Biochemist: The target is a transcriptional repressor from a Clostridiales bacterium, possibly just one domain: MRYSKQRESIMEAVRSHDGHPTADQVYKTVRQNNPNISLGTVYRNLNQLAESGVLVRIPVSGSRDRFDHNTHAHFHAQCTSCGSFFDVPCDICEELTDLLERIEARTGMTVAAERVQFQKICSGCQTRQENVTVRDHKEKRRIT

The starting minibinder is: SEEELKAGLLAIFREVARRFAEEGLDDNAEDPVAAFETAIRNGLSYEELLQMYKDYISETMNQ

The predicted pose of the binder on its target:
């Protein structure tokens, strides 16, 4: 894979996100210090990084791809509030993989690992939800 | 239709990328066609795709 300053900035942008960003989110972040970068350059670099195994591309049905800098993660959770993707912790992923392998061995079933997905409310959305709840209690007017 | 416009733009993009590679202006190491196809699958508008095409031309010709 060919190194470039643009590619390095794109990797930093991916790592800087709390969730697994879309190409558009990476683009907005990279532009902060690279105002002349094009969206096409971001797409090409993310695509190449994913094909080379430096990033993991997470396809989302009916939505834009997400990119994960943690290449060891096999399972993800999607935030039901904002749609962001997050890693399942490494030790849990190892336990889940072991369980799925045992299921395959005992039953003859085949697991489509890419279809194993989890849900949560992320910390950012949880904070927003808490702030709304506190505001509603103080106002005593409505429930959100 | 917008789908026909996108398909036409992709065909043009493929031909331009091929010609750039032939002329030594682009070695296709980043696989610009695959990235453009990914952008289409991700639902970028025709206007966004057209801007990506124009940027690709400008960036490649100025390299």
């Amino acid at each position: 894979m060919r190194y470039s300053k643009q590619r390095e900035s794109i990797m930093e942008a991916v790592r800087s996100h709390d969730g697994h960003p879309t190409a558009d989110q990476v683009y907005k972040t990279v532009r902060q210090n690279n105002p002349n970068i094009s969206l096409g350059t971001v797409y090409r670099n993310l695509n190449q990084l994913a094909e080379s195994g430096v990033l993991v591309r997470i396809p989302v049905s009916g939505s834009r791809d997400r990119f994960d800098h943690n290449t060891h993660a096999h399972f993800h959770a999607q935030c039901t509030s904002c749609g962001s993707f997050f890693d399942v912790p490494c030790d849990i992923c190892e336990e889940l993989t072991d369980l799925l392998e045992r299921i395959e061995a005992r039953t003859g079933m085949t697991v489509a690992a890419e279809r194993v997905q989890f849900q949560k409310i992320c910390s950012g959305c949880q904070t927003r939800q808490e702030n709304v709840t506190v505001r509603d209690h103080k106002e005593k007017r409505r429930i959100t | 239709s917008e789908e026909e416009l996108k398909a036409g733009l992709l065909a043009i993009f493929r031909e331009v990328a091929r010609r750039f590679a032939e002329e030594g202006l682009d070695d296709n190491a980043e696989d610009p066609v695959a990235a453009f196809e990914t952008a289409i699958r991700n639902g970028l508008s025709y206007e966004e795709l057209l801007q990506m095409y124009k940027d690709y031309i400008s960036e490649t010709m100025n390299q």

Structural biologist: All structures and binding outcomes here are computed, not measured.

Biochemist: What does p.Thr38Ser do in the binder's second helix?

Structural biologist: The modelled interface deteriorates. Thr38 rests against target Tyr43, and serine lacks its methyl group, but the mutant has no reliable placement, leaving the cause uncertain.

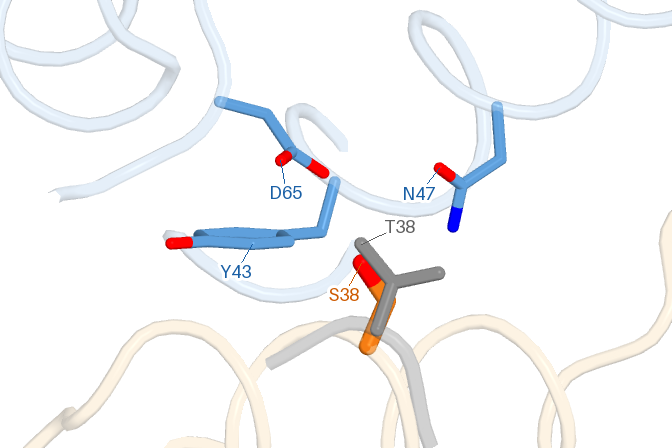
The p.Thr38Ser site with Tyr43, Asn47 and Asp65, showing the old side chain gray, the new orange and target residues blue. The close-ups each come from a single predicted structure, whose polar contacts are dashed; some don't hold up in repeat predictions, and the text doesn't count them.

Biochemist: And p.Glu30Asp with p.Ala35Val, in the same helix?

Structural biologist: This mutant is expected to bind more weakly. Glu30 forms salt bridges with target Arg7 and Arg44, while Ala35 nestles against target Tyr43 and Arg44. Aspartate may fall short, or valine may crowd; no dependable pose emerges.

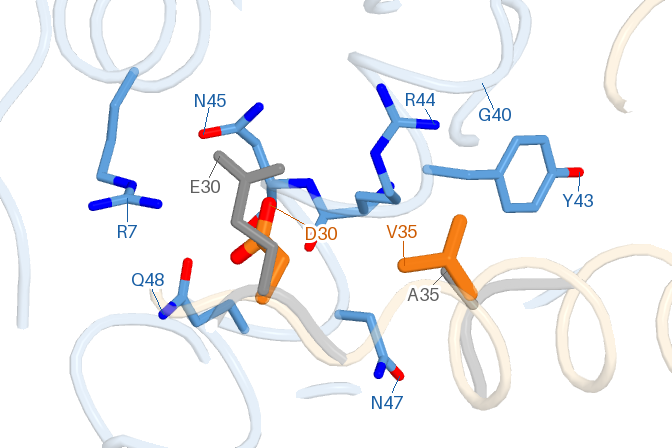
Edits p.Glu30Asp and p.Ala35Val, overlaid on the parent pose, with target Arg7, Tyr43 and Arg44.

Biochemist: What about p.Ala35Tyr with p.Leu44Lys, in the following loop?

Structural biologist: Again the modelled interface deteriorates, and the pose is uncertain. Both original residues contact target Tyr43, so added bulk or lost hydrophobic packing could be responsible.

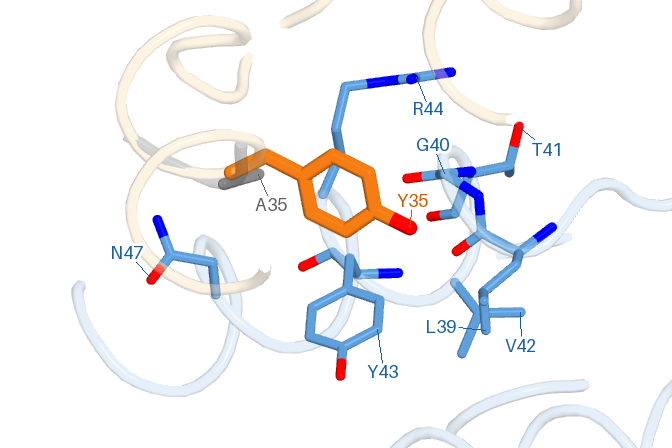
Edit p.Ala35Tyr, overlaid on the parent pose, with target Tyr43 and Arg44.

Biochemist: How does p.Pro32Asp fare, early in the second helix?

Structural biologist: The modelled interface improves. Proline only grazes target Arg44, whereas aspartate forms a salt bridge with it. Binder Asp31 also gains packing against Arg44 and a hydrogen bond to target Gln48. These apparently outweigh the lost salt bridges from binder Asp27 and Glu30 to target Arg2 and Arg7. This becomes the parent sequence.

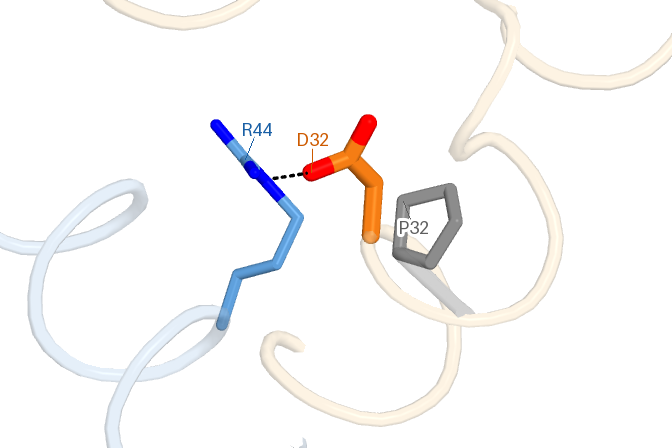
Edit p.Pro32Asp beside target Arg44.

Biochemist: Then p.Asn42Tyr, at that helix's far end?

Structural biologist: A much weaker binder is expected. Asn42 lies against target Arg64 and hydrogen-bonds to target Asp65's backbone and side chain. A bulky ring probably cannot reproduce that fit, though its placement is unresolved.

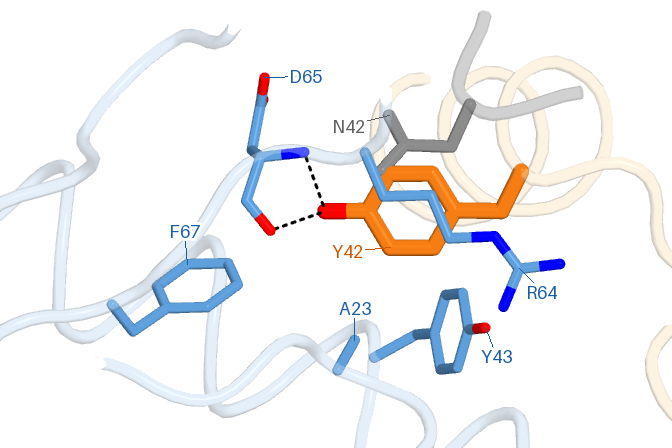
Edit p.Asn42Tyr with target Tyr43, Arg64 and Asp65.

Biochemist: And p.Ala39Ser with p.Glu48Ala, in the second and third helices?

Structural biologist: The modelled interface deteriorates sharply, leaving no trustworthy pose. Binder Ala39 meets target Tyr43, where a hydroxyl may be unwelcome. Glu48 only brushes target Arg64, but losing its charge could also matter.

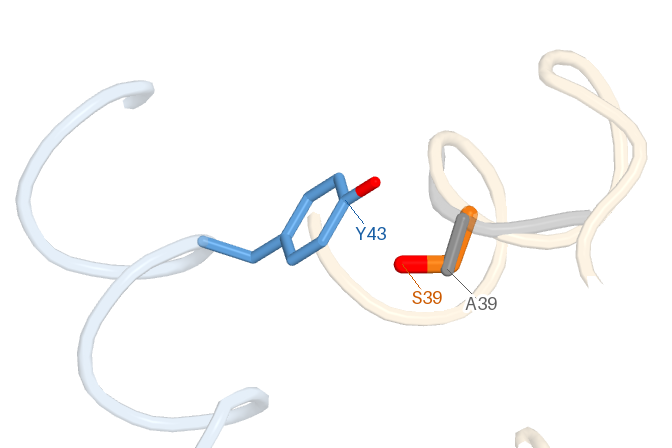
Edit p.Ala39Ser, overlaid on the parent pose, beside target Tyr43.

Biochemist: What happens with p.Asp32Tyr and p.Asp55Tyr?

Structural biologist: Expected binding is far weaker, with no clear docking. Tyrosine cannot replace Asp32's salt bridge to target Arg44, and may be oversized where Asp55, in the third helix, meets target Ser38.

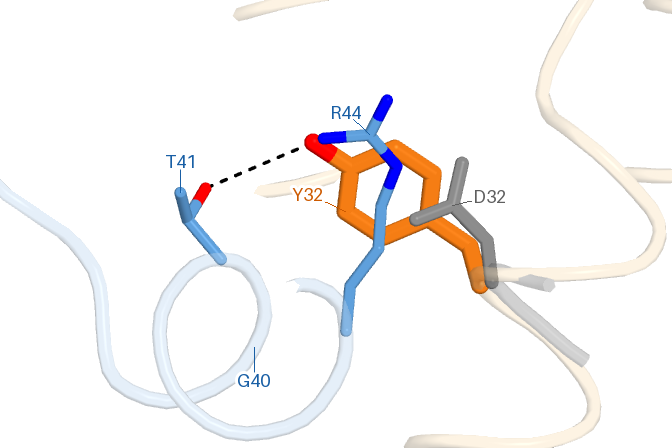
Edit p.Asp32Tyr with target Gly40, Thr41 and Arg44.

Biochemist: How about p.Ala35Asp with p.Leu44Phe?

Structural biologist: The modelled interface deteriorates greatly, and the pose is unreliable. Aspartate may fit poorly in alanine's niche against target Tyr43 and Arg44. Binder Leu44 only skims the target in this parent, but phenylalanine could crowd it.

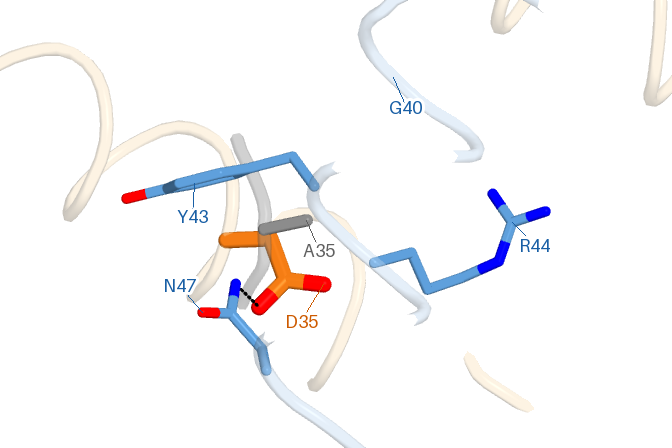
Edit p.Ala35Asp with target Gly40, Tyr43, Arg44 and Asn47.

Biochemist: And p.Asn28Gln, in the loop before the second helix?

Structural biologist: This is expected to be a much stronger binder. Asparagine scarcely reaches target Arg44 and Gln48. Glutamine, one methylene longer, lies against Arg44 and hydrogen-bonds to Gln48, so reach seems decisive. The parent sequence takes this edit.

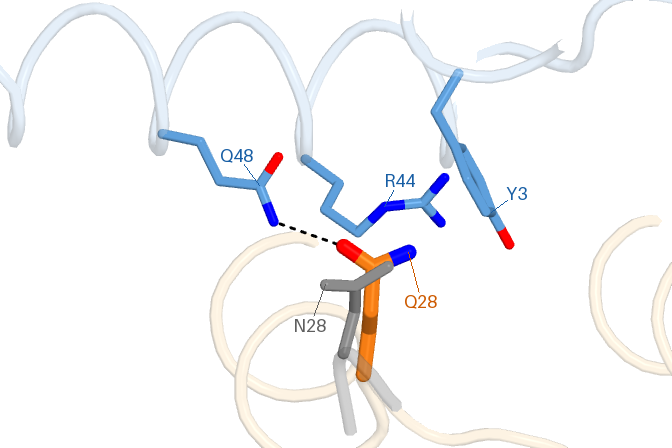
Edit p.Asn28Gln with target Tyr3, Arg44 and Gln48.

Biochemist: What does p.Thr38Ser do in this background?

Structural biologist: The modelled interface holds about level. Like threonine, serine contacts target Tyr43 and hydrogen-bonds to target Asn47, although binder Arg41 loses a salt bridge to target Asp65. The methyl's value apparently depends on context. The parent keeps threonine.

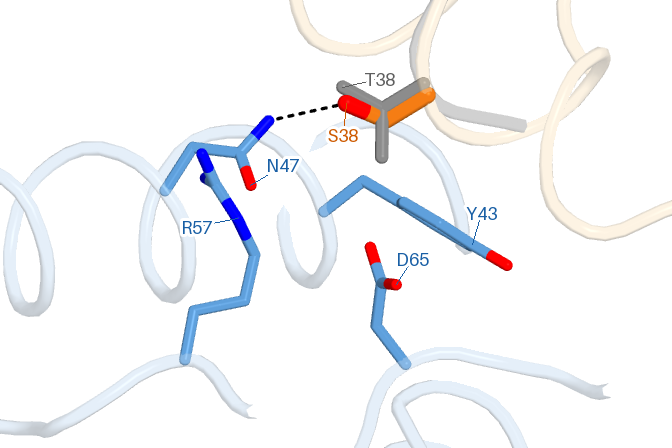
Edit p.Thr38Ser with target Tyr43, Asn47, Arg57 and Asp65.

Biochemist: And p.Asp32Phe?

Structural biologist: A far weaker binder is predicted. Phenylalanine leans on target Arg44 but cannot pair with its charge. Binder Gln28 switches its hydrogen bond from target Gln48 to Arg44, and binder Asn42 loses one to target Asp65. Packing seems a poor substitute for the salt bridge.

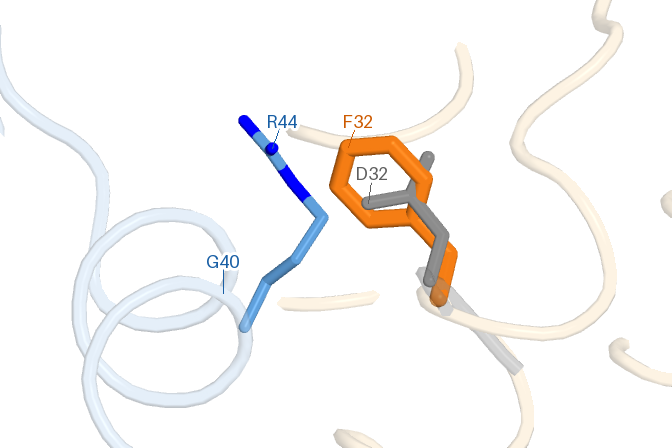
Edit p.Asp32Phe with target Gly40 and Arg44.

Biochemist: What of p.Asp32Glu with p.Met52Leu, in the third helix?

Structural biologist: The modelled interface deteriorates markedly, without a credible pose. Glutamate keeps the charge but may overshoot target Arg44; branched leucine may fit target Leu39 less well than flexible methionine. Either could be responsible.

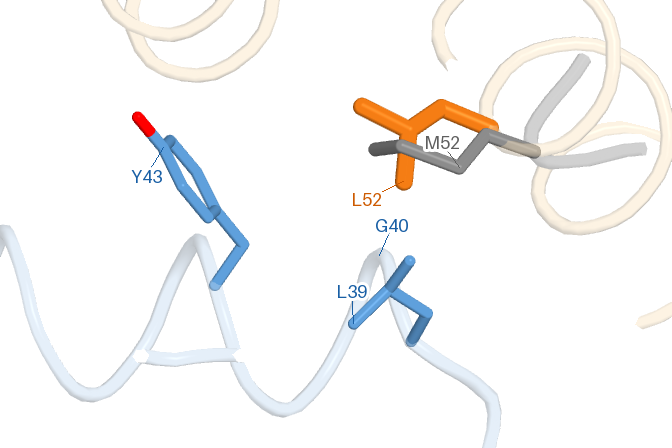
Edit p.Met52Leu with target Leu39, Gly40 and Tyr43.

Biochemist: How do p.Asn42Asp and p.Leu44Glu fare?

Structural biologist: Together they give an expected stronger binder. Both new side chains lie against target Tyr43 and hydrogen-bond to it, and Glu44 forms a salt bridge with target Arg64, neither of which leucine can do. Asp42 keeps asparagine's contacts with Arg64 and target Asp65's backbone, but now faces Asp65's like charge. Binder Glu59 loses its hydrogen bond to target Thr41. Neither edit can be credited alone, and both enter the parent sequence.

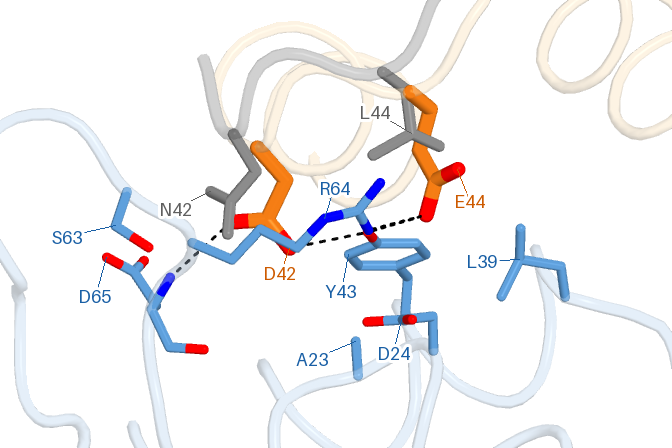
Edits p.Asn42Asp and p.Leu44Glu with target Tyr43, Arg64 and Asp65.

Biochemist: And p.Gln28His?

Structural biologist: The modelled interface deteriorates steeply. Histidine still touches target Arg44 but loses the hydrogen bond to Gln48, perhaps because its ring is less adaptable. Binder Asp27's salt bridge to target Arg2, present again in the parent, also goes.

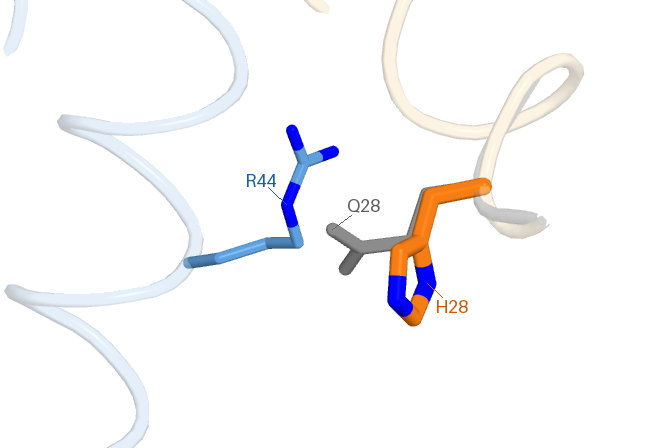
Edit p.Gln28His beside target Arg44, with the parent overlaid on the mutant's pose.

Biochemist: What about p.Ala35Glu with p.Glu59Ser, in the third helix?

Structural biologist: Much weaker binding is expected, with docking uncertain. Glutamate may overfill the space by target Tyr43 and Arg44, while serine may be too short for Glu59's hydrogen bond to target Ser38.

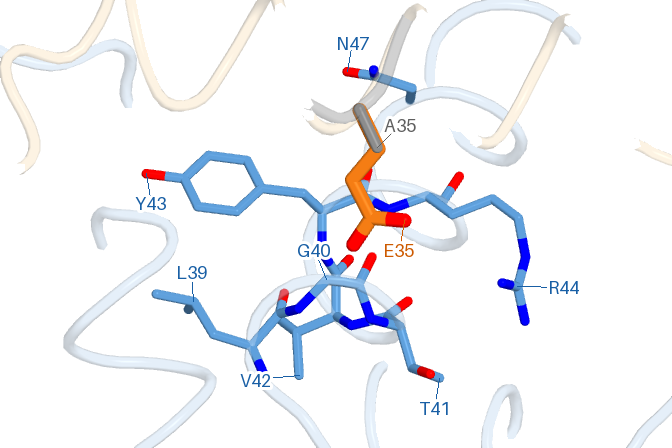
Edit p.Ala35Glu, overlaid on the parent pose, with target Tyr43 and Arg44.

Biochemist: And p.Asp27Tyr with p.Met52Ala?

Structural biologist: The modelled interface deteriorates severely, with no settled pose. The loop loses its charge partner for target Arg2, and alanine probably cannot reach target Leu39 as methionine does. Their effects cannot be separated.

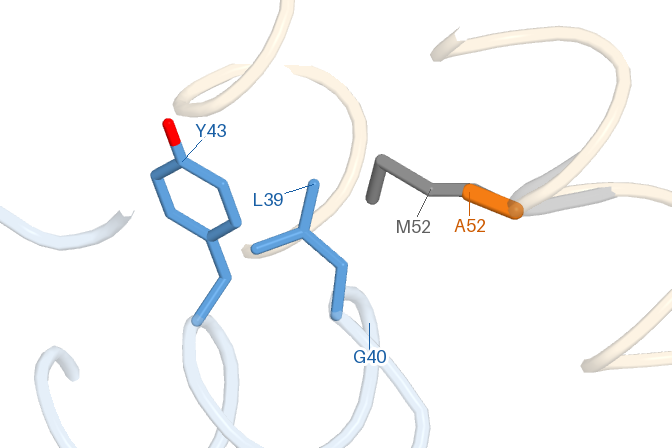
Edit p.Met52Ala, overlaid on the parent pose, with target Leu39, Gly40 and Tyr43.

Biochemist: What does p.Glu59Lys do?

Structural biologist: The mutant is expected to bind far more weakly. Glu59 hydrogen-bonds to target Ser38. Lysine cannot accept that bond and may be repelled by target Arg44, although the pose is too uncertain to tell.

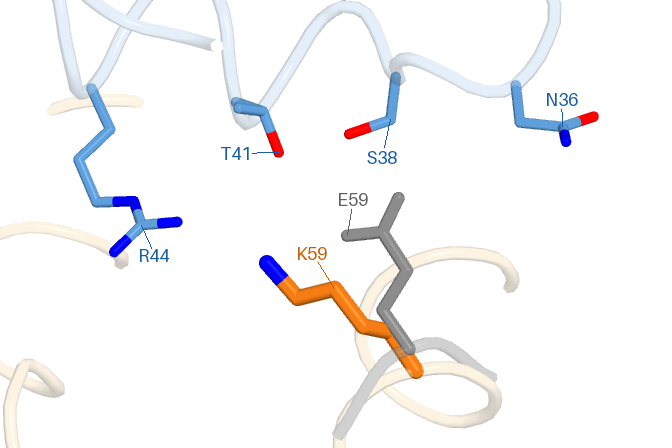
Edit p.Glu59Lys with target Asn36, Ser38, Thr41 and Arg44.

Biochemist: Which design comes out best overall?

Structural biologist: The one carrying p.Asn28Gln, p.Pro32Asp, p.Asn42Asp and p.Leu44Glu, which has a confidently modelled interface and is expected to bind far more strongly than the starting design: SEEELKAGLLAIFREVARRFAEEGLDDQAEDDVAAFETAIRDGESYEELLQMYKDYISETMNQ

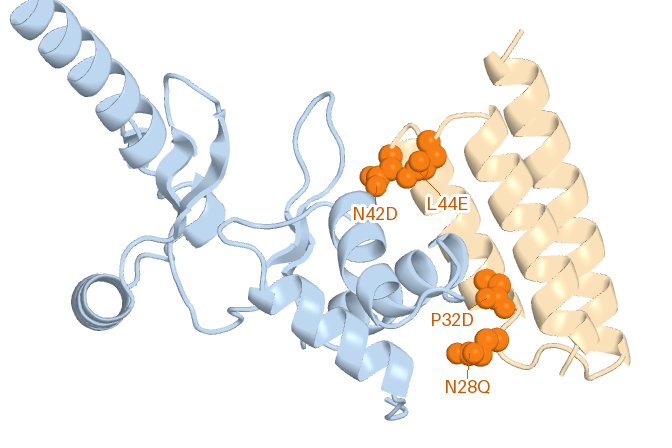
The final complex, with target pale blue, binder pale orange and changed side chains as orange spheres.

Biochemist: So what does this target want from a binder?

Structural biologist: The predictions favor acidic and hydrogen-bonding side chains around a snug core against target Tyr43 and Arg44. Binder Asp32 pairs with Arg44, while Gln28 and Asp31 lie against it and hydrogen-bond to target Gln48. Binder Asp42 and Glu44, as a pair, engage target Tyr43 and Arg64.

Between these groups, the models favor small residues: alanine at binder positions 35 and 39, and threonine, or in one background serine, at 38. Toward the edges, binder Asp27 meets target Arg2, Met52 covers target Leu39, and Asp55 and Glu59 meet target Ser38.

They argue against aromatic rings at binder positions 28, 32 and 42, and lysine at 59. Enlarging Ala35 or replacing Met52 also looks risky, though those edits never appear alone.